Researcher: The target is a CopC domain-containing protein from Sphingomonas: MRRLILSSAAAMLIAAPAFAHPDLVSSTPAADATVAPTNRVEITFSDKLTAQSVGATLEMVDMPGMRMAAPMKMKAATSVSTDGMTLIATTSKPLPKGTYKLTYHVASADTHGVDGDLAFTVQ

The starting binder is a nanobody: DVQLQASGGGSVQAGGSLRLSCVASQNISDLGVVGWYRQVPGSQRERVALIVLEDIDYAGSVEGRFTISRDNAKNSIYLQMNNLKPEDSAVYYCRAMNRGDYWGQGTQVTVSS

Backbone model:
């Protein structure tokens, strides 16, 4: 009886015909948050990521007291956490004061890629 | 407070070169942003060149002609300006930013045709 119930529940869970996209669950910094200097941005997703199919670009889009004509690309290393659920971007030193945007591309094993972005402020 | 002293301005003919220097009163190795800005009377101060952590950004009008650098051992920020044009004439200011935001007093660059 337990095996038949689990098979029926698994069939109901498997019966979803659409491919699942990895959805953003949480991030550090949180979206639109103001944080102290940090060298690390983390985004946790609803599904395991394919490490070979992830990428991120970190840009400084504004800084205090002076308008920037265009966003400035920042050198950042991209990796995936050991449990496969978190995209990690790191810089060599804590980010200076400014407004930042992380643009990312992630994929899970059974989907094509999903693009997104995360904005935050360092002060 | 970090105090910045800019120097190296002067008058040159078009096609000439100048090297600006900015000396900081304290160690600058942990400053996250250093850069050069310029201002023509009656206009807003504009970005010329920045070093943000390990990344360098130039205004399009100076790219390929100007080179920003820093020497942390000398607490100094430099701007090498080559192939100068009359439109490069301005007061040049250095800036450093980390927790505070500090500006030098400026140095005049005048390029004649």
């Amino acid at each position: 009886m337990r095996r038949l119930i689990l098979s029926s529940a698994a069939a109901m869970l498997i019966a979803a015909p659409a491919f699942a996209h990895p959805d953003l669950v949480s991030s550090t910094p949180a979206a639109d948050a103001t944080v102290a200097p940090t060298n690390r941005v983390e985004i946790t997703f609803s599904d395991k990521l394919t490490a070979q199919s992830v990428g991120a670009t970190l840009e400084m889009v504004d800084m205090p007291g002076m308008r920037m004509a265009a966003p400035m690309k920042m050198k950042a290393a991209t990796s995936v956490s050991t449990d496969g659920m978190t995209l990690i971007a790191t810089t060599s030193k804590p980010l200076p004061k400014g407004t930042y945007k992380l643009t990312y591309h992630v994929a899970s094993a059974d989907t094509h890629g999903v693009d997104g972005d995360l904005a935050f402020t360092v002060q | 407070d970090v105090q910045l002293q800019a120097s190296g301005g002067g008058s040159v003919q078009a096609g000439g070169s100048l090297r600006l220097s900015c000396v900081a009163s304290q160690n600058i190795s942990d400053l996250g942003v250093v850069g050069w800005y310029r201002q023509v009377p009656g206009s807003q101060r504009e970005r010329v060149a920045l070093i943000v952590l390990e990344d360098i950004d130039y205004a399009g009008s100076v790219e390929g002609r100007f080179t920003i650098s820093r020497d942390n051992a000398k607490n100094s920020i430099y701007l090498q300006m080559n192939n100068l044009k009359p439109e490069d004439s301005a007061v040049y200011y250095c800036r450093a930013m980390n927790r505070g935001d500090y500006w030098g007093q400026g140095t005049q660059v005048t390029v004649s045709s």

How does it sit?

Modeller: All structures and effects here are predicted, with no binding measurements behind them. Numbering runs sequentially along each chain, without an antibody scheme.

The nanobody covers mostly loops rich in methionine, proline and lysine. Its CDR2, including V52, L53, E54 and D55, lies along the target's M72 to K75 and S92 to P96. CDR3 meets the target's M63, P64 and K97, while framework Y37, R45 and W103 surround the target's M66.

Researcher: The first step changes the binder's D to Y at position 55 and R to Y at 95. D55 lies against the target's M74 and K75, hydrogen-bonding to the K75 backbone, and R95 bonds to the P64 backbone.

Modeller: The pair is predicted to weaken binding greatly, and no reliable placement emerges. Two rings may be poor substitutes for those polar groups, though either edit could be responsible.

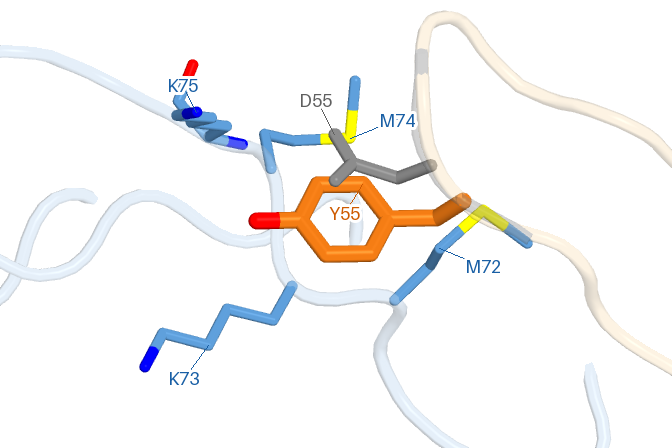
D55Y near the target's M72 to K75, with the old side chain gray, the new one orange and target residues blue. Each close-up shows one of several predicted models, with close polar atoms joined by dashes; a bond that most other predictions lack is treated as absent in the text.

Researcher: What about D to E at 30, E to W at 54 and R to W at 95? D30 has no consistent partner, E54 touches the target's K75 and hydrogen-bonds to S92, and R95 has its P64 bond.

Modeller: Affinity is expected to fall sharply, with the binding position left uncertain. Replacing an acid with a bulky ring near target lysines is a plausible cause, but it isn't isolated.

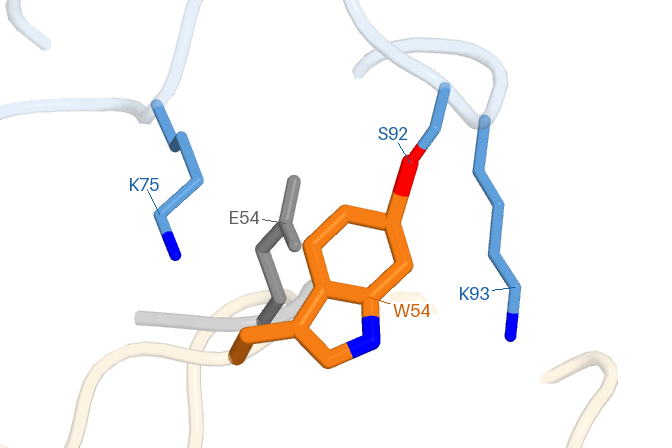
E54W beside the target's K75, S92 and K93.

Researcher: Next come D to G at 55, which holds the target's M74 and K75, and D to E at 57, which rests on M72.

Modeller: This step is expected to reduce affinity, and the complex cannot be modelled with confidence. Glycine may loosen CDR2, or the longer glutamate may fit poorly.

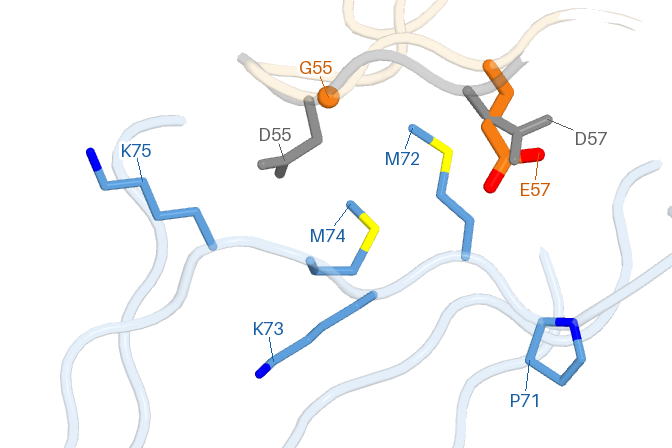
D55G and D57E along the target's P71 to K75.

Researcher: In CDR3, take M to Y at 97 and R to K at 99. M97 contacts the target's M63, P64 and K97, and the backbone of R99 hydrogen-bonds to K97.

Modeller: Together they are predicted to strengthen binding, and this becomes the best design so far. Y97 keeps the methionine's partners and adds a hydrogen bond to the target's K97 backbone. K99 retains its backbone bond, while the binder's S29 loses one to the target's K93. Tyrosine probably helps by combining a broad nonpolar face with a polar tip, though the edits share the credit.

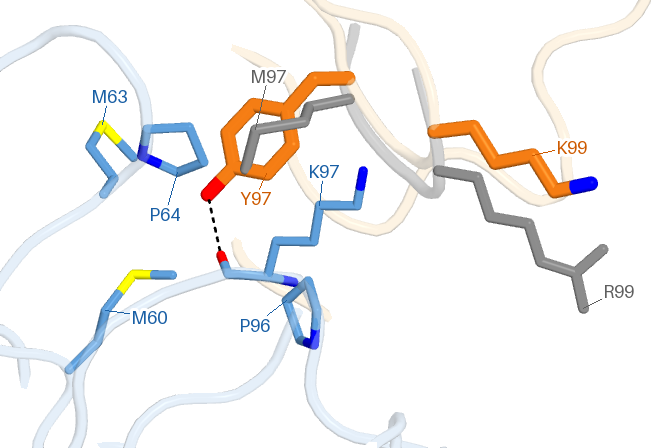
M97Y and R99K with the target's M60, M63, P64, P96 and K97.

Researcher: Building on that, what does L to I at 53 do? The leucine nestles among the target's M74, K93, L95 and P96.

Modeller: Predicted binding is essentially unchanged, so the edit isn't kept. Isoleucine touches the same residues, suggesting that either hydrophobic shape fits. The S29 bond returns and E54 forms a salt bridge with the target's K75, without a net benefit.

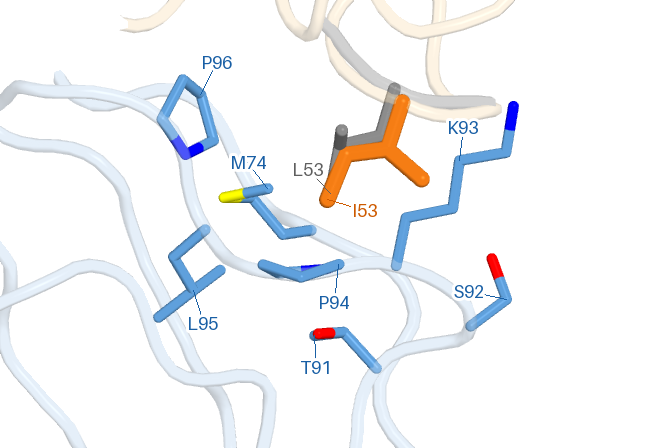
L53I between the target's M74 and T91 to P96.

Researcher: Suppose L to I at 53 comes with S to T at 29 and N to G at 98. S29 currently has no stable contact, and N98 only grazes the target's K97.

Modeller: That combination is predicted to weaken binding. I53 keeps its neighbours, T29 brushes the target's K93 and G98 still grazes K97, but K99 loses its backbone bond to K97. Since I53 alone is neutral, a more flexible CDR3 from the glycine is a reasonable suspect.

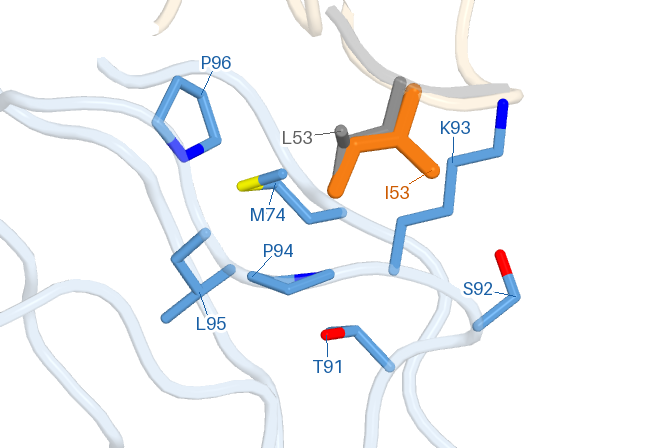
L53I with the target's M74 and T91 to P96.

Researcher: And V to I at 52 with D to A at 55? V52 sits against the target's M60, M72 and M74, and D55 bonds to the K75 backbone.

Modeller: These are expected to reduce affinity substantially, leaving no dependable arrangement. Alanine's side chain cannot hydrogen-bond, and isoleucine might crowd the methionines.

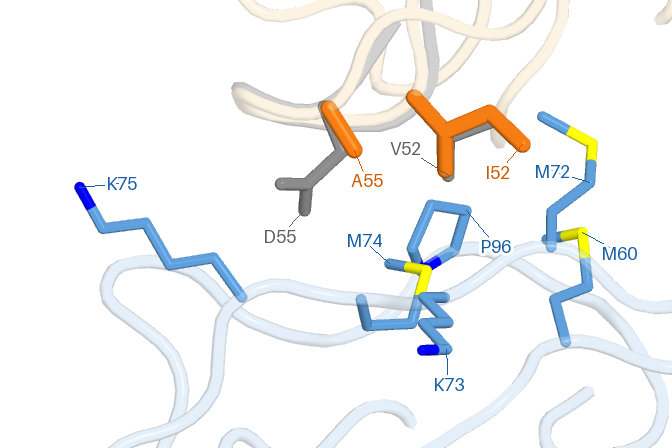
V52I and D55A near the target's M60, M72 to K75 and P96.

Researcher: Now D to P at 55 and R to P at 95, the residues that bond to the target's K75 and P64 backbones.

Modeller: The prediction is much weaker binding. P55 still touches M74 and K75, and P95 meets M66, but both hydrogen bonds vanish, as does K99's bond to the target's K97. L53 and E54 also lose contacts. New packing by V33 and Y97 on the target's methionines apparently cannot compensate, and proline may distort the backbone.

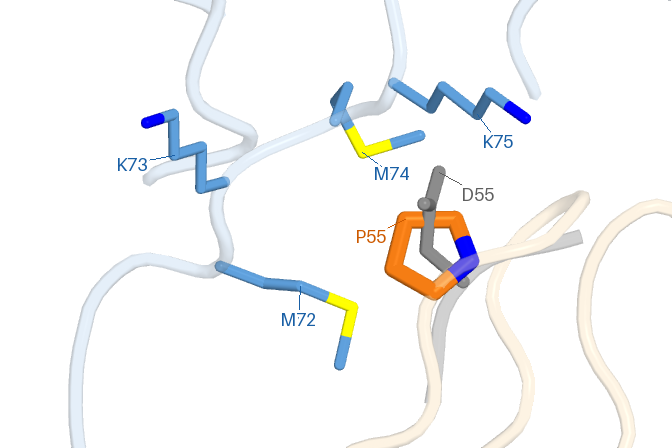
D55P beside the target's M72 to K75.

Researcher: How does L to E at 50 fare? L50 leans on the target's M63.

Modeller: Alone, it is expected to reduce affinity severely, and the nanobody finds no convincing position. A charge pressed against methionine probably gives up water without gaining a partner.

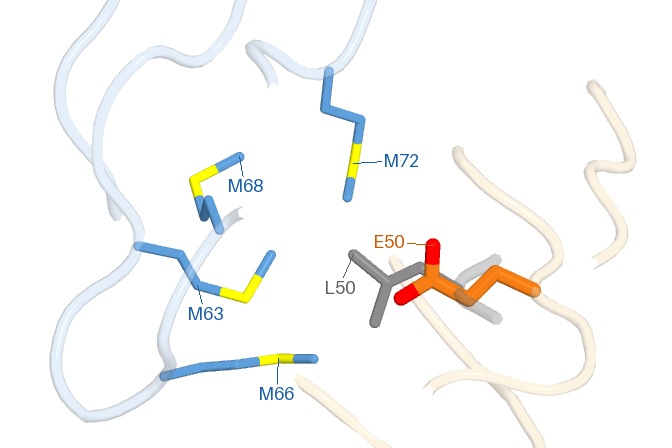
L50E near the target's M63, M66, M68 and M72.

Researcher: Then Y to F at 97, where tyrosine contacts the target's M63, P64 and K97 and bonds to the K97 backbone?

Modeller: It is predicted to weaken binding. Phenylalanine keeps the packing but loses that bond, and regaining the S29 bond to the target's K93 doesn't offset it. This points to the hydroxyl as useful in its own right.

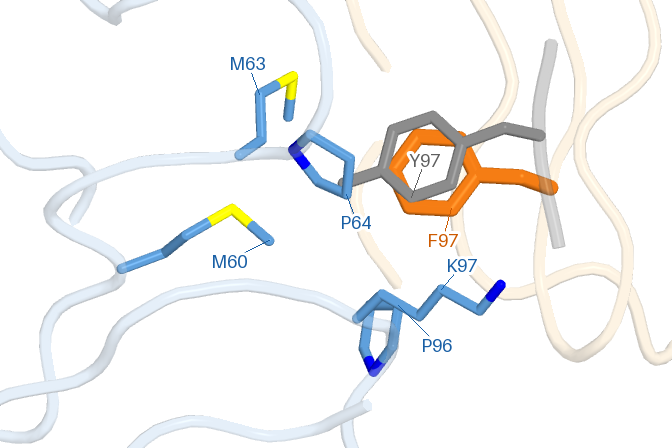
Y97F with the target's M60, M63, P64, P96 and K97.

Researcher: Consider E to N at 54. The glutamate touches the target's K75 and hydrogen-bonds to S92.

Modeller: A large drop in affinity is expected, with no trustworthy placement. Asparagine is shorter and uncharged, so lost reach or lost attraction to the nearby lysines could explain it.

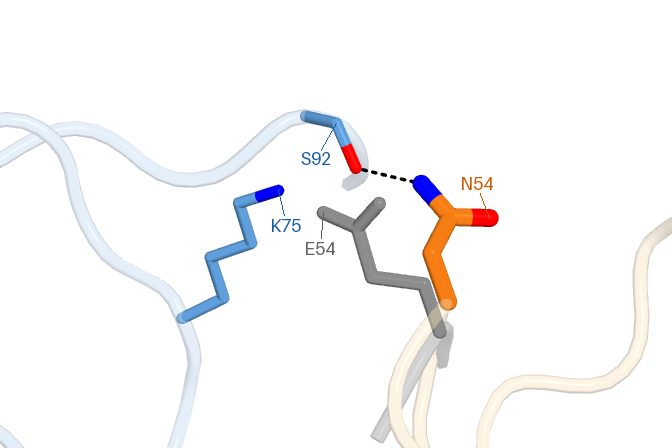
E54N beside the target's K75 and S92.

Researcher: This step combines S to T at 29, E to D at 54 and K to R at 99. S29 lacks a regular partner, E54 meets the target's K75 and S92, and K99's backbone bonds to K97.

Modeller: The trio is expected to enhance affinity and becomes the best design so far. The nanobody shifts. T29's backbone bonds to the target's K93, D54 keeps the S92 bond and forms a salt bridge with K93, and R99 reaches P37 and the Q123 backbone. L53 trades K93 for T91 and a backbone bond to S92, V33 moves from P96 to M72, and Y37 leaves M66.

No single edit can claim the gain. Still, aspartate is about as short as asparagine, suggesting that charge matters more than length at 54.

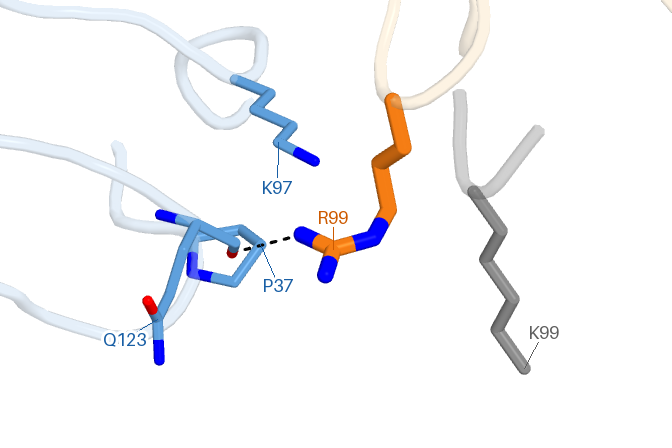
K99R with the target's P37, K97 and Q123.

Researcher: From there, what about L to F at 31 in CDR1? The leucine makes only glancing contact with the target's K93.

Modeller: This edit is predicted to strengthen binding and is carried forward. F31 scarcely reaches K93 either, so direct contact doesn't explain it. The binder's R70 is no longer close to K93, which may ease repulsion between positive charges.

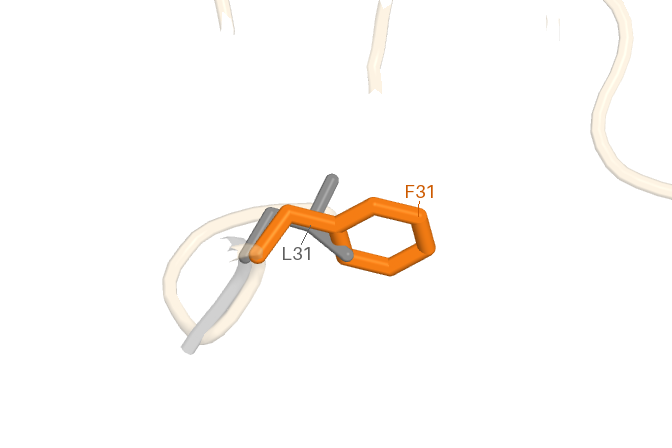
L31F, with no target residue close enough to be drawn.

Researcher: Next, D to K at 55 and N to F at 98. D55 now rests on the target's K75, and N98 shares a backbone-to-backbone hydrogen bond with K97.

Modeller: Binding is predicted to weaken markedly. F98 keeps that bond and adds contacts with the target's P37, P94 and P96, but K55 only skims K73 and K75. Repulsion among the lysines may outweigh the added packing, though the phenylalanine isn't cleared.

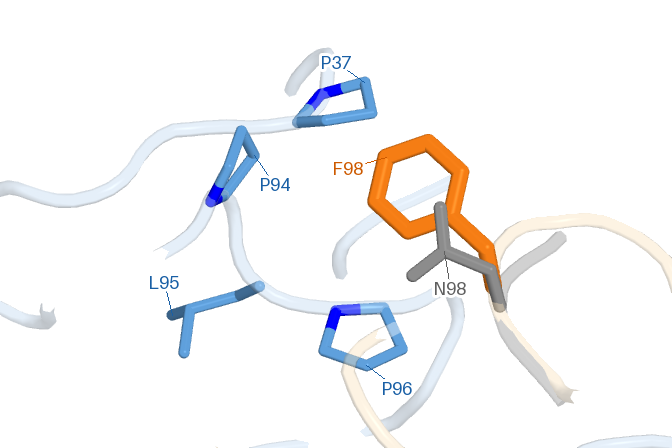
N98F beside the target's P37, P94, L95 and P96.

Researcher: What does R to W at 95 do alone? The arginine now lies against the target's M63.

Modeller: Expected affinity stays about level, so arginine remains. W95 touches both M63 and M66, and a ring seems tolerated among these methionines. That casts suspicion on the other edits in the earlier W95 combination, although the nanobody sat differently then.

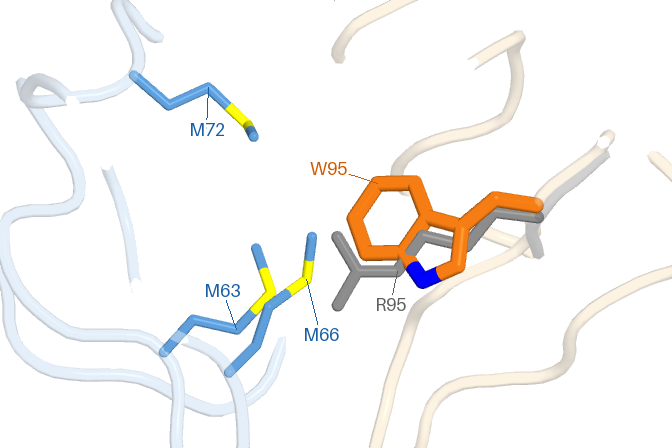
R95W near the target's M63, M66 and M72.

Researcher: Take L to K at 53 with Y to I at 97. L53 contacts the target's M74, T91 and P96 and bonds through its backbone to S92. Y97 touches M63, P96 and K97 and bonds to the K97 backbone.

Modeller: They are expected to reduce affinity greatly, and the interface becomes uncertain. Lysine brings charge into a largely nonpolar site, and isoleucine lacks both ring and hydroxyl, so either could be to blame.

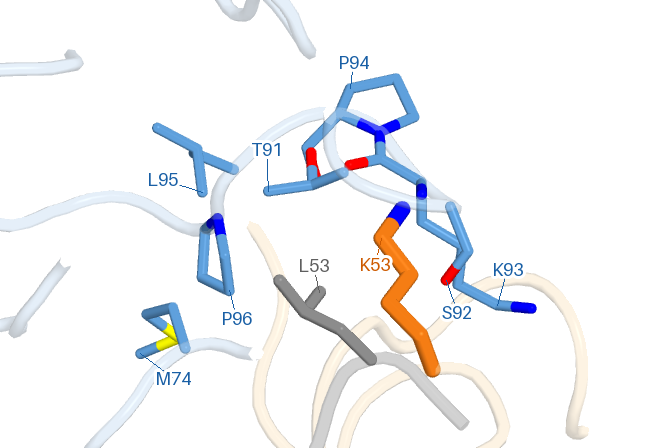
L53K, laid onto the earlier design's pose, with the target's M74 and T91 to P96.

Researcher: Which design is best overall?

Modeller: The one from the F31 step: DVQLQASGGGSVQAGGSLRLSCVASQNITDFGVVGWYRQVPGSQRERVALIVLDDIDYAGSVEGRFTISRDNAKNSIYLQMNNLKPEDSAVYYCRAYNRGDYWGQGTQVTVSS

It carries T29, F31, D54 and Y97, with position 99 back to arginine. Its interface is modelled confidently, and its predicted binding is far stronger than at the start.

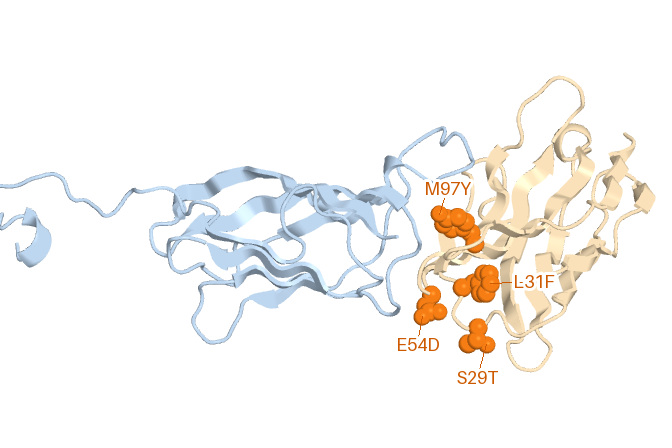
The final complex, with the target pale blue, the binder pale orange and side chains that differ from the start as orange spheres.

Researcher: So what does this target want?

Modeller: The predictions favor nonpolar cover for its methionines and prolines: binder V33 and V52 on M72, leucine or isoleucine at 53 by M74 and P96, and Y37 and W103 on M66. They favor tyrosine at 97, whose hydroxyl appears to anchor the target's K97 backbone, and an acid at 54 near S92 and the lysines. The binder's N98 and R99 add hydrogen bonds to the target's backbone, and F31 seems to help indirectly.

Aspartate is the safest choice at 55, since every replacement fares worse, though always alongside another edit. Position 95 tolerates arginine or tryptophan. The predictions argue against charge at 50 and losing the acid at 54 or the hydroxyl at 97, and less certainly against lysine at 53 or 55 and prolines or glycines in these binding loops.